Student: The target is the Spaetzle domain of the Drosophila melanogaster protein spaetzle: FLCRSIRKLVYPKKGLRADDTWQLIVNNDEYKQAIQIEECEGADQPCDFAANFPQSYNPICKQHYTQQTLASIKSDGELDVVQNSFKIPSCCKCA

The starting design is a 93-residue minibinder: SLYKLRVIRPEVSKDGNRLTLTIDAYDQESGRKVATAIVNAERTEERIEAIININFESGRTITRPSTMKRDSTDVVIILMAKVLDIVQAELNN

Modelled complex:
Amino acid sequence: FLCRSIRKLVYPKKGLRADDTWQLIVNNDEYKQAIQIEECEGADQPCDFAANFPQSYNPICKQHYTQQTLASIKSDGELDVVQNSFKIPSCCKCA
Amino acid sequence: SLYKLRVIRPEVSKDGNRLTLTIDAYDQESGRKVATAIVNAERTEERIEAIININFESGRTITRPSTMKRDSTDVVIILMAKVLDIVQAELNN
């Protein structure tokens, strides 16, 4: 692969919604929402084998994101549990 | 579809060992109610044991047991999240 990445399983307690706001995610000992993420090891760094490319071409590794639906808690004092879409690291691409 | 749950009425017994939740579930896009759940939970010496009863607007009903540690925090949130799982699975299947 041209960009190295790490895949890991996480249990987030908060997350960034698609509108760039943070919201609490339901994750505790009795209710778990696991997500698999993939994070660049060297985001915004040159891709592997970049030295083998013409000097006018300098691709870099970019973190990509996807949306994942998770149960979250509404923050406005009401006791609501709401499904929301969260921005999740999904892959690392050379571009 | 995405859903939203709201507790209409929490009721706790005088000794604090029994909890009844009435929960409405809504389709987020339409705003329509799709189900009502009644959850009865009891704190025993060993665990919290609950029975989840969900009545869907379609007429279908679902009953599920739930258990958690006696000293669990956020019991209401845990039960709401479990109801949400059942609603989402039934309606999005």

Where do the two meet?

Tutor: Mainly along the target strand from Leu79 to Gln83. The binder's first strand pairs with it through backbone hydrogen bonds, while the binder's helix covers the target's hydrophobic Ala71, Ile73, Leu79 and Val81. The helix also reaches a more polar target loop bearing Asn28, Glu30 and Tyr31. Every structure and every verdict on binding here is computed, not measured.

Student: Take the best design so far as the reference, beginning with this one. What does K69H do?

Tutor: The binder's Lys69 sits in a loop and hydrogen-bonds through its backbone to the target's Glu30. The replacement is predicted to be harmless, with no real gain, so the reference stays. His69 makes the same bond, probably because a backbone interaction asks little of the side chain.

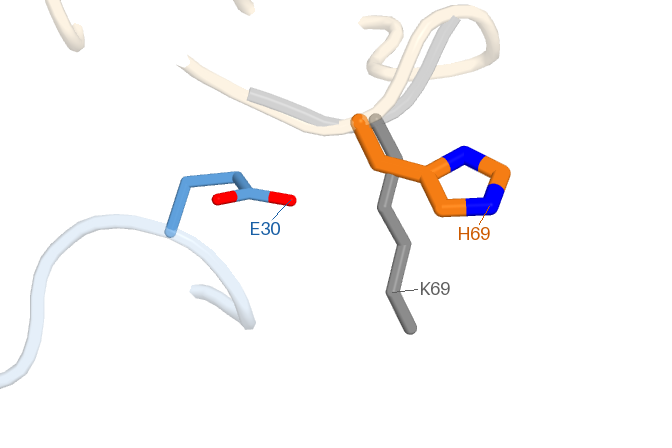
K69H beside the target's Glu30, with the old side chain in gray, the new one in orange and the target in blue. In every panel, a dashed line is a polar contact in that particular model; the discussion ignores those that don't recur across predictions.

Student: What about L5M+Q28L?

Tutor: The binder's Leu5, in the first strand, pairs backbone to backbone with the target's Val81. Its Gln28, in a loop, hydrogen-bonds to the backbone of the target's Gln83. Together the replacements are expected to enhance affinity greatly, and this variant becomes the reference.

Met5 keeps the pairing, and Leu28 rests against the target's Val82. The binder's Val7 gains a backbone bond with the target's Leu79, although salt bridges from binder Lys4 to target Asp80 and from binder Arg6 to target Glu78 disappear. A new hydrophobic contact and longer strand pairing plausibly outweigh those losses, but neither replacement can take the credit alone.

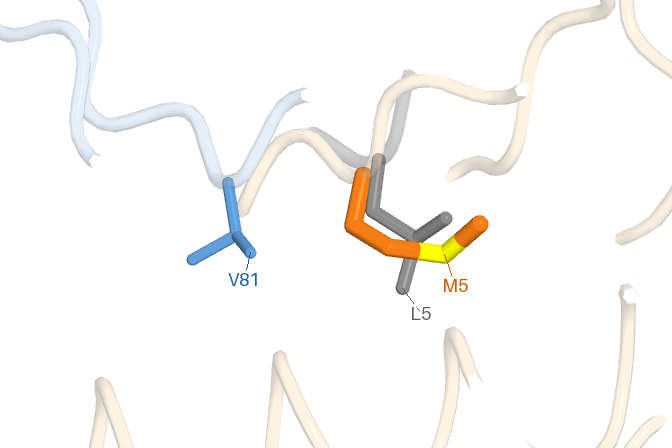
L5M with the target's Val81.

Student: How does I78T fare on that background?

Tutor: Ile78, on the binder's helix, lies against the target's Asn28 and Glu30. Threonine is predicted to be advantageous and is carried forward. It still touches Glu30 and now hydrogen-bonds to Asn28, which the binder's Asp74 also reaches. The likely lesson is to match polarity: threonine is branched like isoleucine, but offers these polar neighbors a hydroxyl where there was only hydrocarbon.

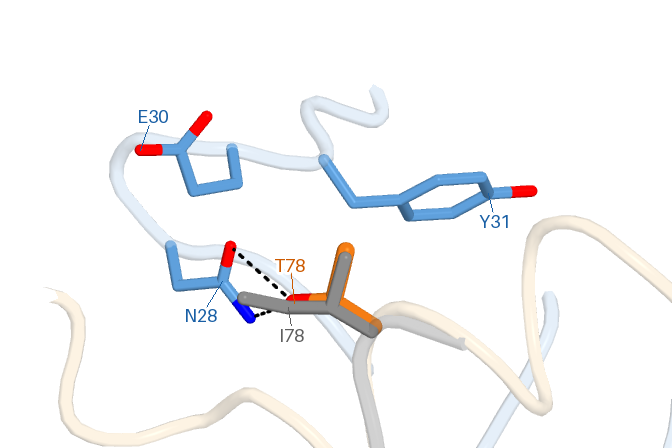
I78T among the target's Asn28, Glu30 and Tyr31.

Student: And Y3H, back in the first strand?

Tutor: The binder's Tyr3 uses its backbone to hydrogen-bond with the target's Gln83, as part of the strand pairing. Histidine is expected to reduce affinity sharply, so Tyr3 stays. His3 only grazes Gln83, which now bonds to the binder's Met5, and the binder's Lys4 leaves the target's Asp80 and Val82 for Ser85. This suggests that the strand slips along its partner. A smaller, more polar ring may fail to hold it in register, so a side chain can matter even where the backbone makes the bonds.

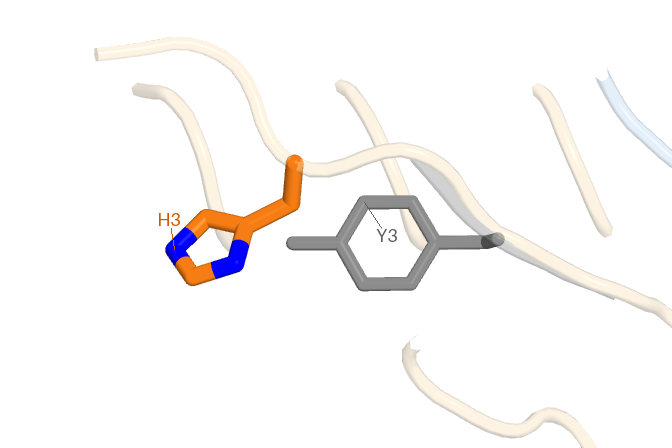
Y3H, with the old binder laid onto the new pose and no target residue near enough to draw.

Student: What happens with S72A?

Tutor: In the reference, the binder's loop residue Ser72 only brushes the target's Glu30. Alanine is predicted to be tolerated, without enough benefit to be kept. It settles against Glu30, as does the binder's Lys69, while the binder's Asp74 loses touch with the target's Asn28. The serine hydroxyl seems to contribute little here.

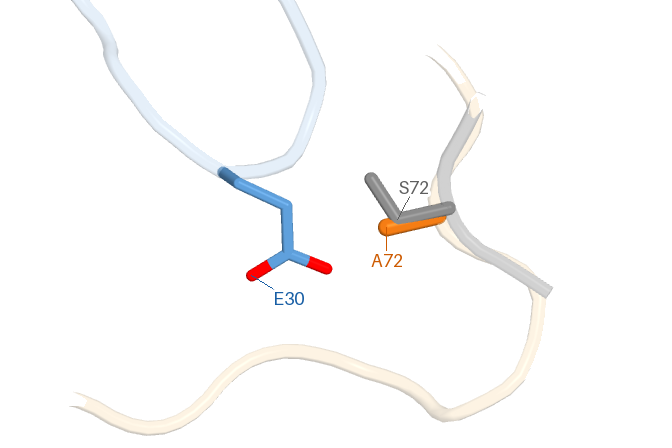
S72A next to the target's Glu30.

Student: What does M80Y do in the helix?

Tutor: The binder's Met80 lies across the target's Leu79, Asp80 and Val81. This replacement is predicted to be severely damaging and is dropped. Tyr80 still touches Leu79 and Val81, but not Asp80, and the backbone bond between binder Val7 and target Leu79 is lost. Salt bridges from the binder's Lys4 and Arg6 return without rescuing the variant. Flexible methionine probably fits beside the paired strands in a way that a rigid, bulky ring cannot.

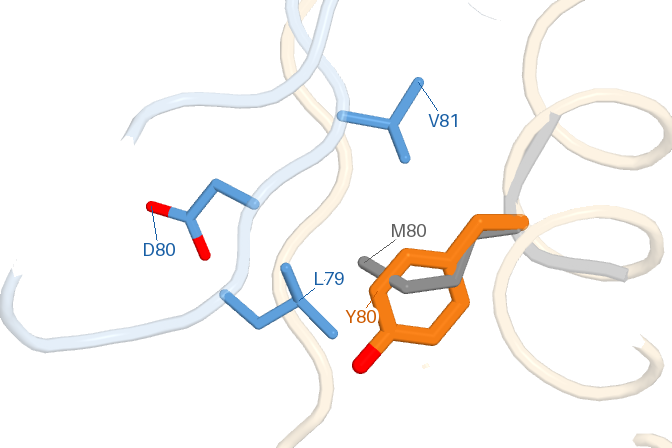
M80Y with the target's Leu79, Asp80 and Val81.

Student: How about M5I?

Tutor: The binder's Met5 pairs with the backbone of the target's Val81. Isoleucine is expected to leave affinity about unchanged, and the reference keeps methionine. Ile5 preserves the pairing, though the binder's Leu84 loses its contact with Val81. Isoleucine is similar in size and well suited to strands, so methionine itself appears not to be essential.

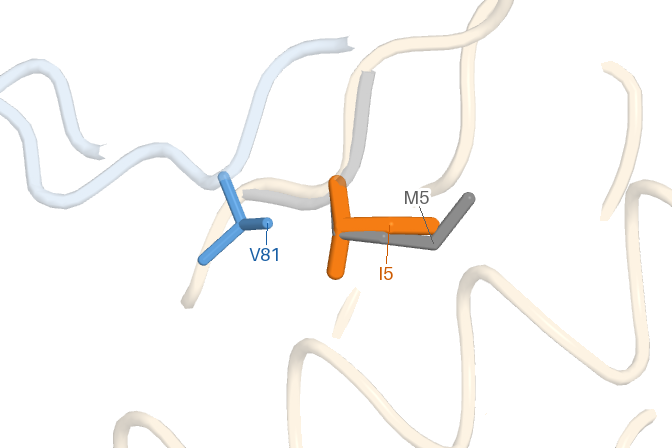
M5I beside the target's Val81.

Student: And A81H?

Tutor: Ala81, on the binder's helix, sits against the target's Tyr31. Histidine there is predicted to be very harmful, so alanine remains. The binder adopts a different pose, with His81 touching the target's Leu9 instead. A reasonable inference is that the methyl group lets the helix approach Tyr31 closely, leaving no room for a larger, polar ring.

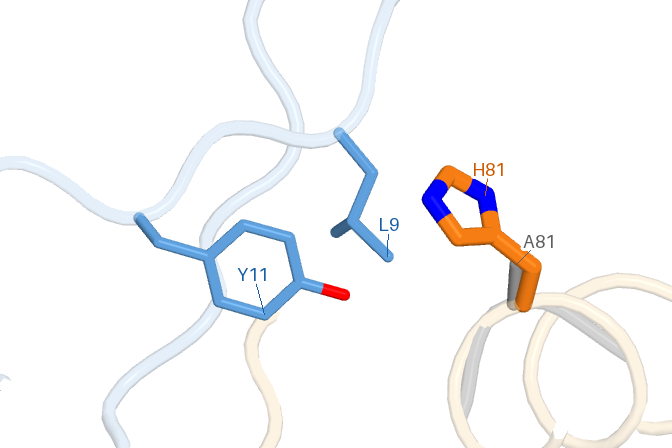
A81H with the target's Leu9 and Tyr11, the old binder laid onto the new pose.

Student: What comes of K69S+T78I?

Tutor: The binder's Lys69 bonds through its backbone to the target's Glu30, while its Thr78 touches that glutamate and hydrogen-bonds to the target's Asn28. The pair is expected to reduce affinity, and neither replacement is kept. Ser69 retains the backbone bond. Ile78 touches both target residues but cannot make threonine's hydrogen bond, and the binder's Asp74 also lets go of Asn28. Since T78I undoes an earlier predicted gain, the missing hydroxyl is the likelier cause, though an effect of K69S cannot be excluded.

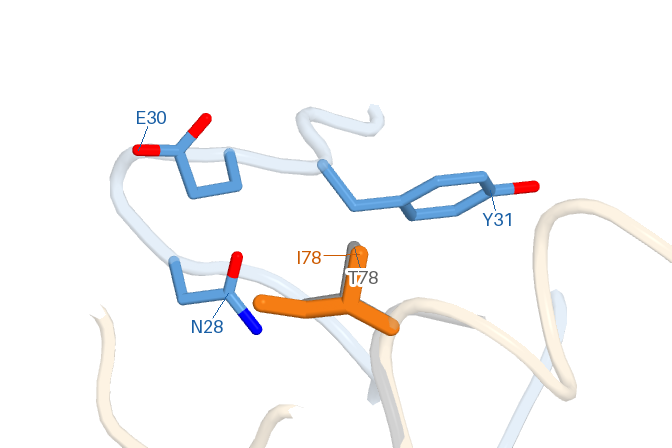
T78I among the target's Asn28, Glu30 and Tyr31.

Student: What about V7M?

Tutor: Val7, in the binder's first strand, both pairs with and leans against the target's Leu79. Methionine is predicted to be harmless but no better, so valine stays. Met7 keeps both interactions. Salt bridges appear from binder Arg6 to target Glu78 and from binder Lys69 to target Asp29. Such charge pairs may add little because water already solvates those side chains well.

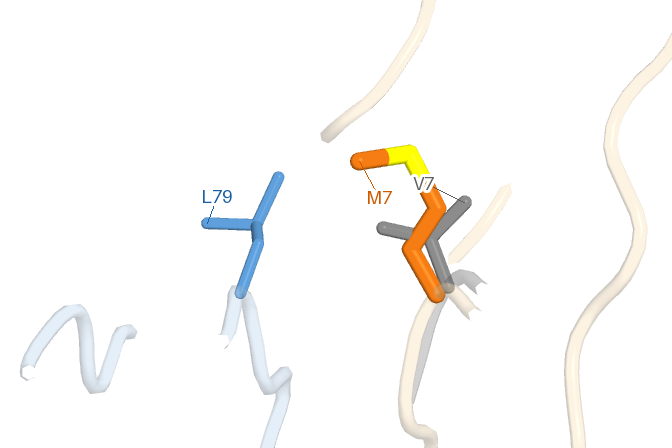
V7M beside the target's Leu79.

Student: How does M5W turn out?

Tutor: Here again the binder's Met5 starts out paired with the target's Val81. Tryptophan is expected to reduce affinity greatly and is not adopted. The prediction gives no reliable placement for this variant, so there are no contacts to explain the loss. Since leucine, methionine and isoleucine all support the pairing, the indole ring may simply be too large.

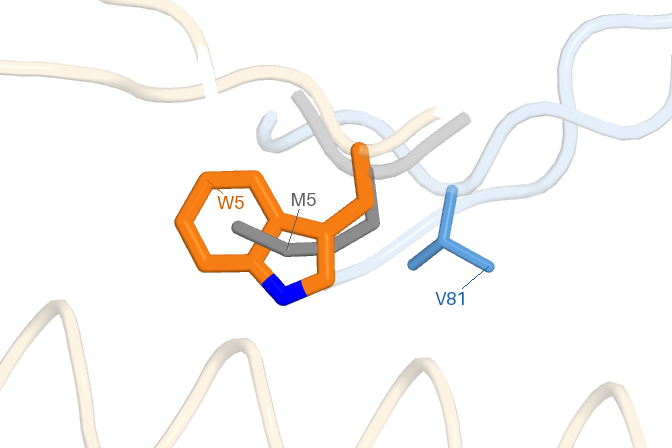
M5W with the target's Val81.

Student: And K4R+D74E, which preserves both charges?

Tutor: The binder's strand residue Lys4 rests on the target's Asp80 and Val82, and its loop residue Asp74 touches the target's Asn28. The combination is predicted to be tolerated, with no clear gain, and the reference stands. Arg4 keeps those contacts and adds a salt bridge to Asp80, but comes near the target's positively charged Lys74. The binder's Glu74 hydrogen-bonds to Asn28. Attraction and repulsion may cancel, though this variant cannot separate the two replacements.

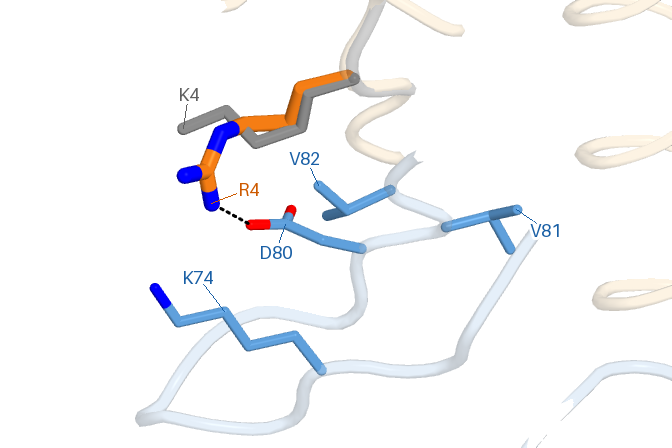
K4R with the target's Lys74, Asp80, Val81 and Val82.

Student: What does Y3F do?

Tutor: The binder's Tyr3 holds the target's Gln83 through backbone hydrogen bonds. With phenylalanine, affinity is expected to stay much the same, and tyrosine is retained. Phe3 keeps those bonds, although the binder's Gln88 loses its own bond to Gln83. Set beside the histidine variant, this suggests that the position needs a large, mostly nonpolar ring and can spare the hydroxyl.

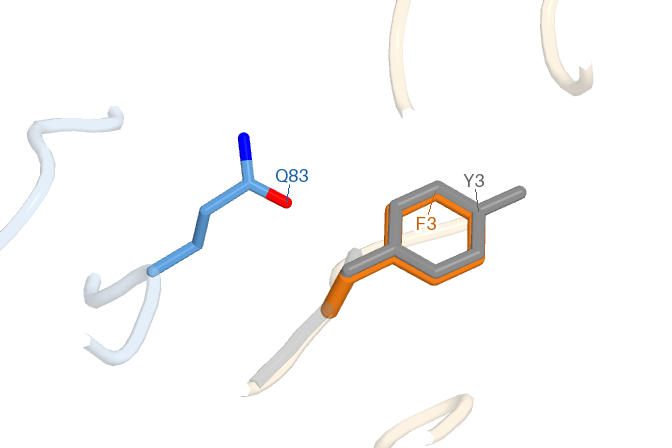
Y3F beside the target's Gln83.

Student: And P10R?

Tutor: Pro10, further along the binder's first strand, has no lasting contact with the target. Arginine is predicted to be slightly helpful, and the variant becomes the reference. Arg10 only skims the target's Leu79, so contacts do not really explain the gain. Proline lacks a backbone amide hydrogen and fits poorly in strands, so removing it might steady this one.

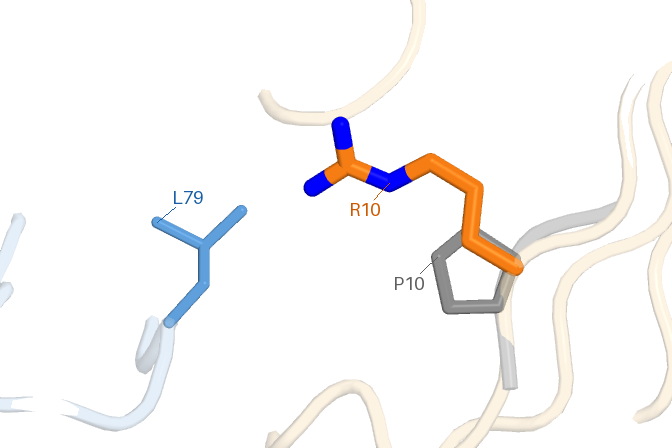
P10R near the target's Leu79.

Student: Which design comes out best overall?

Tutor: The one carrying L5M+P10R+Q28L+I78T. Together these replacements are expected to enhance affinity greatly over the start, and the interface is predicted with confidence. Its sequence is: SLYKMRVIRREVSKDGNRLTLTIDAYDLESGRKVATAIVNAERTEERIEAIININFESGRTITRPSTMKRDSTDVVITLMAKVLDIVQAELNN

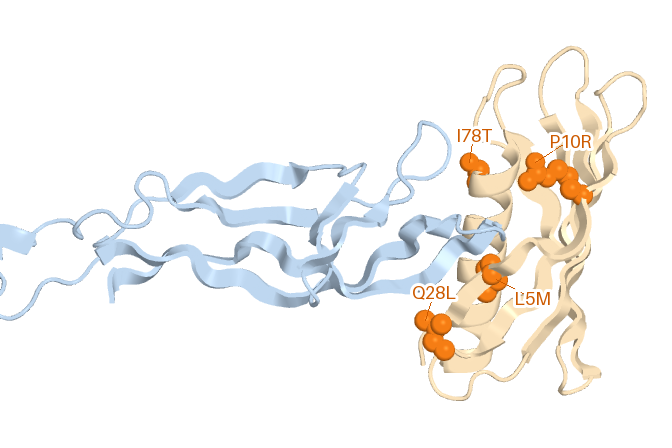
The whole final complex, with the target in pale blue, the binder in pale orange and the side chains that differ from the start as orange spheres.

Student: So what does this target want from a binder?

Tutor: The predictions favor a strand held in register, with binder positions 3, 5 and 7 pairing with the target's Gln83, Val81 and Leu79. On the binder, that means tyrosine or phenylalanine at 3, methionine or isoleucine at 5, and valine or methionine at 7, with a slight preference for arginine over proline at 10. They also favor the binder's Leu28 against the target's Val82, though its benefit is seen only in combination with L5M.

On the binder's helix, they favor flexible Met80 over the target's Leu79 and Val81, small Ala81 against the target's Tyr31, and Thr78 offering a hydroxyl to the target's Asn28. The binder's Ile77 and Leu84 add hydrophobic contact and its Asp85 bonds to Tyr31, but no variant tests them. Binder loop positions 69 and 72 appear more forgiving, and extra salt bridges bring no evident gain.

What the predictions argue against is histidine at binder position 3 and bulky rings at 5, 80 or 81, which appear to disturb the strand pairing or the whole pose.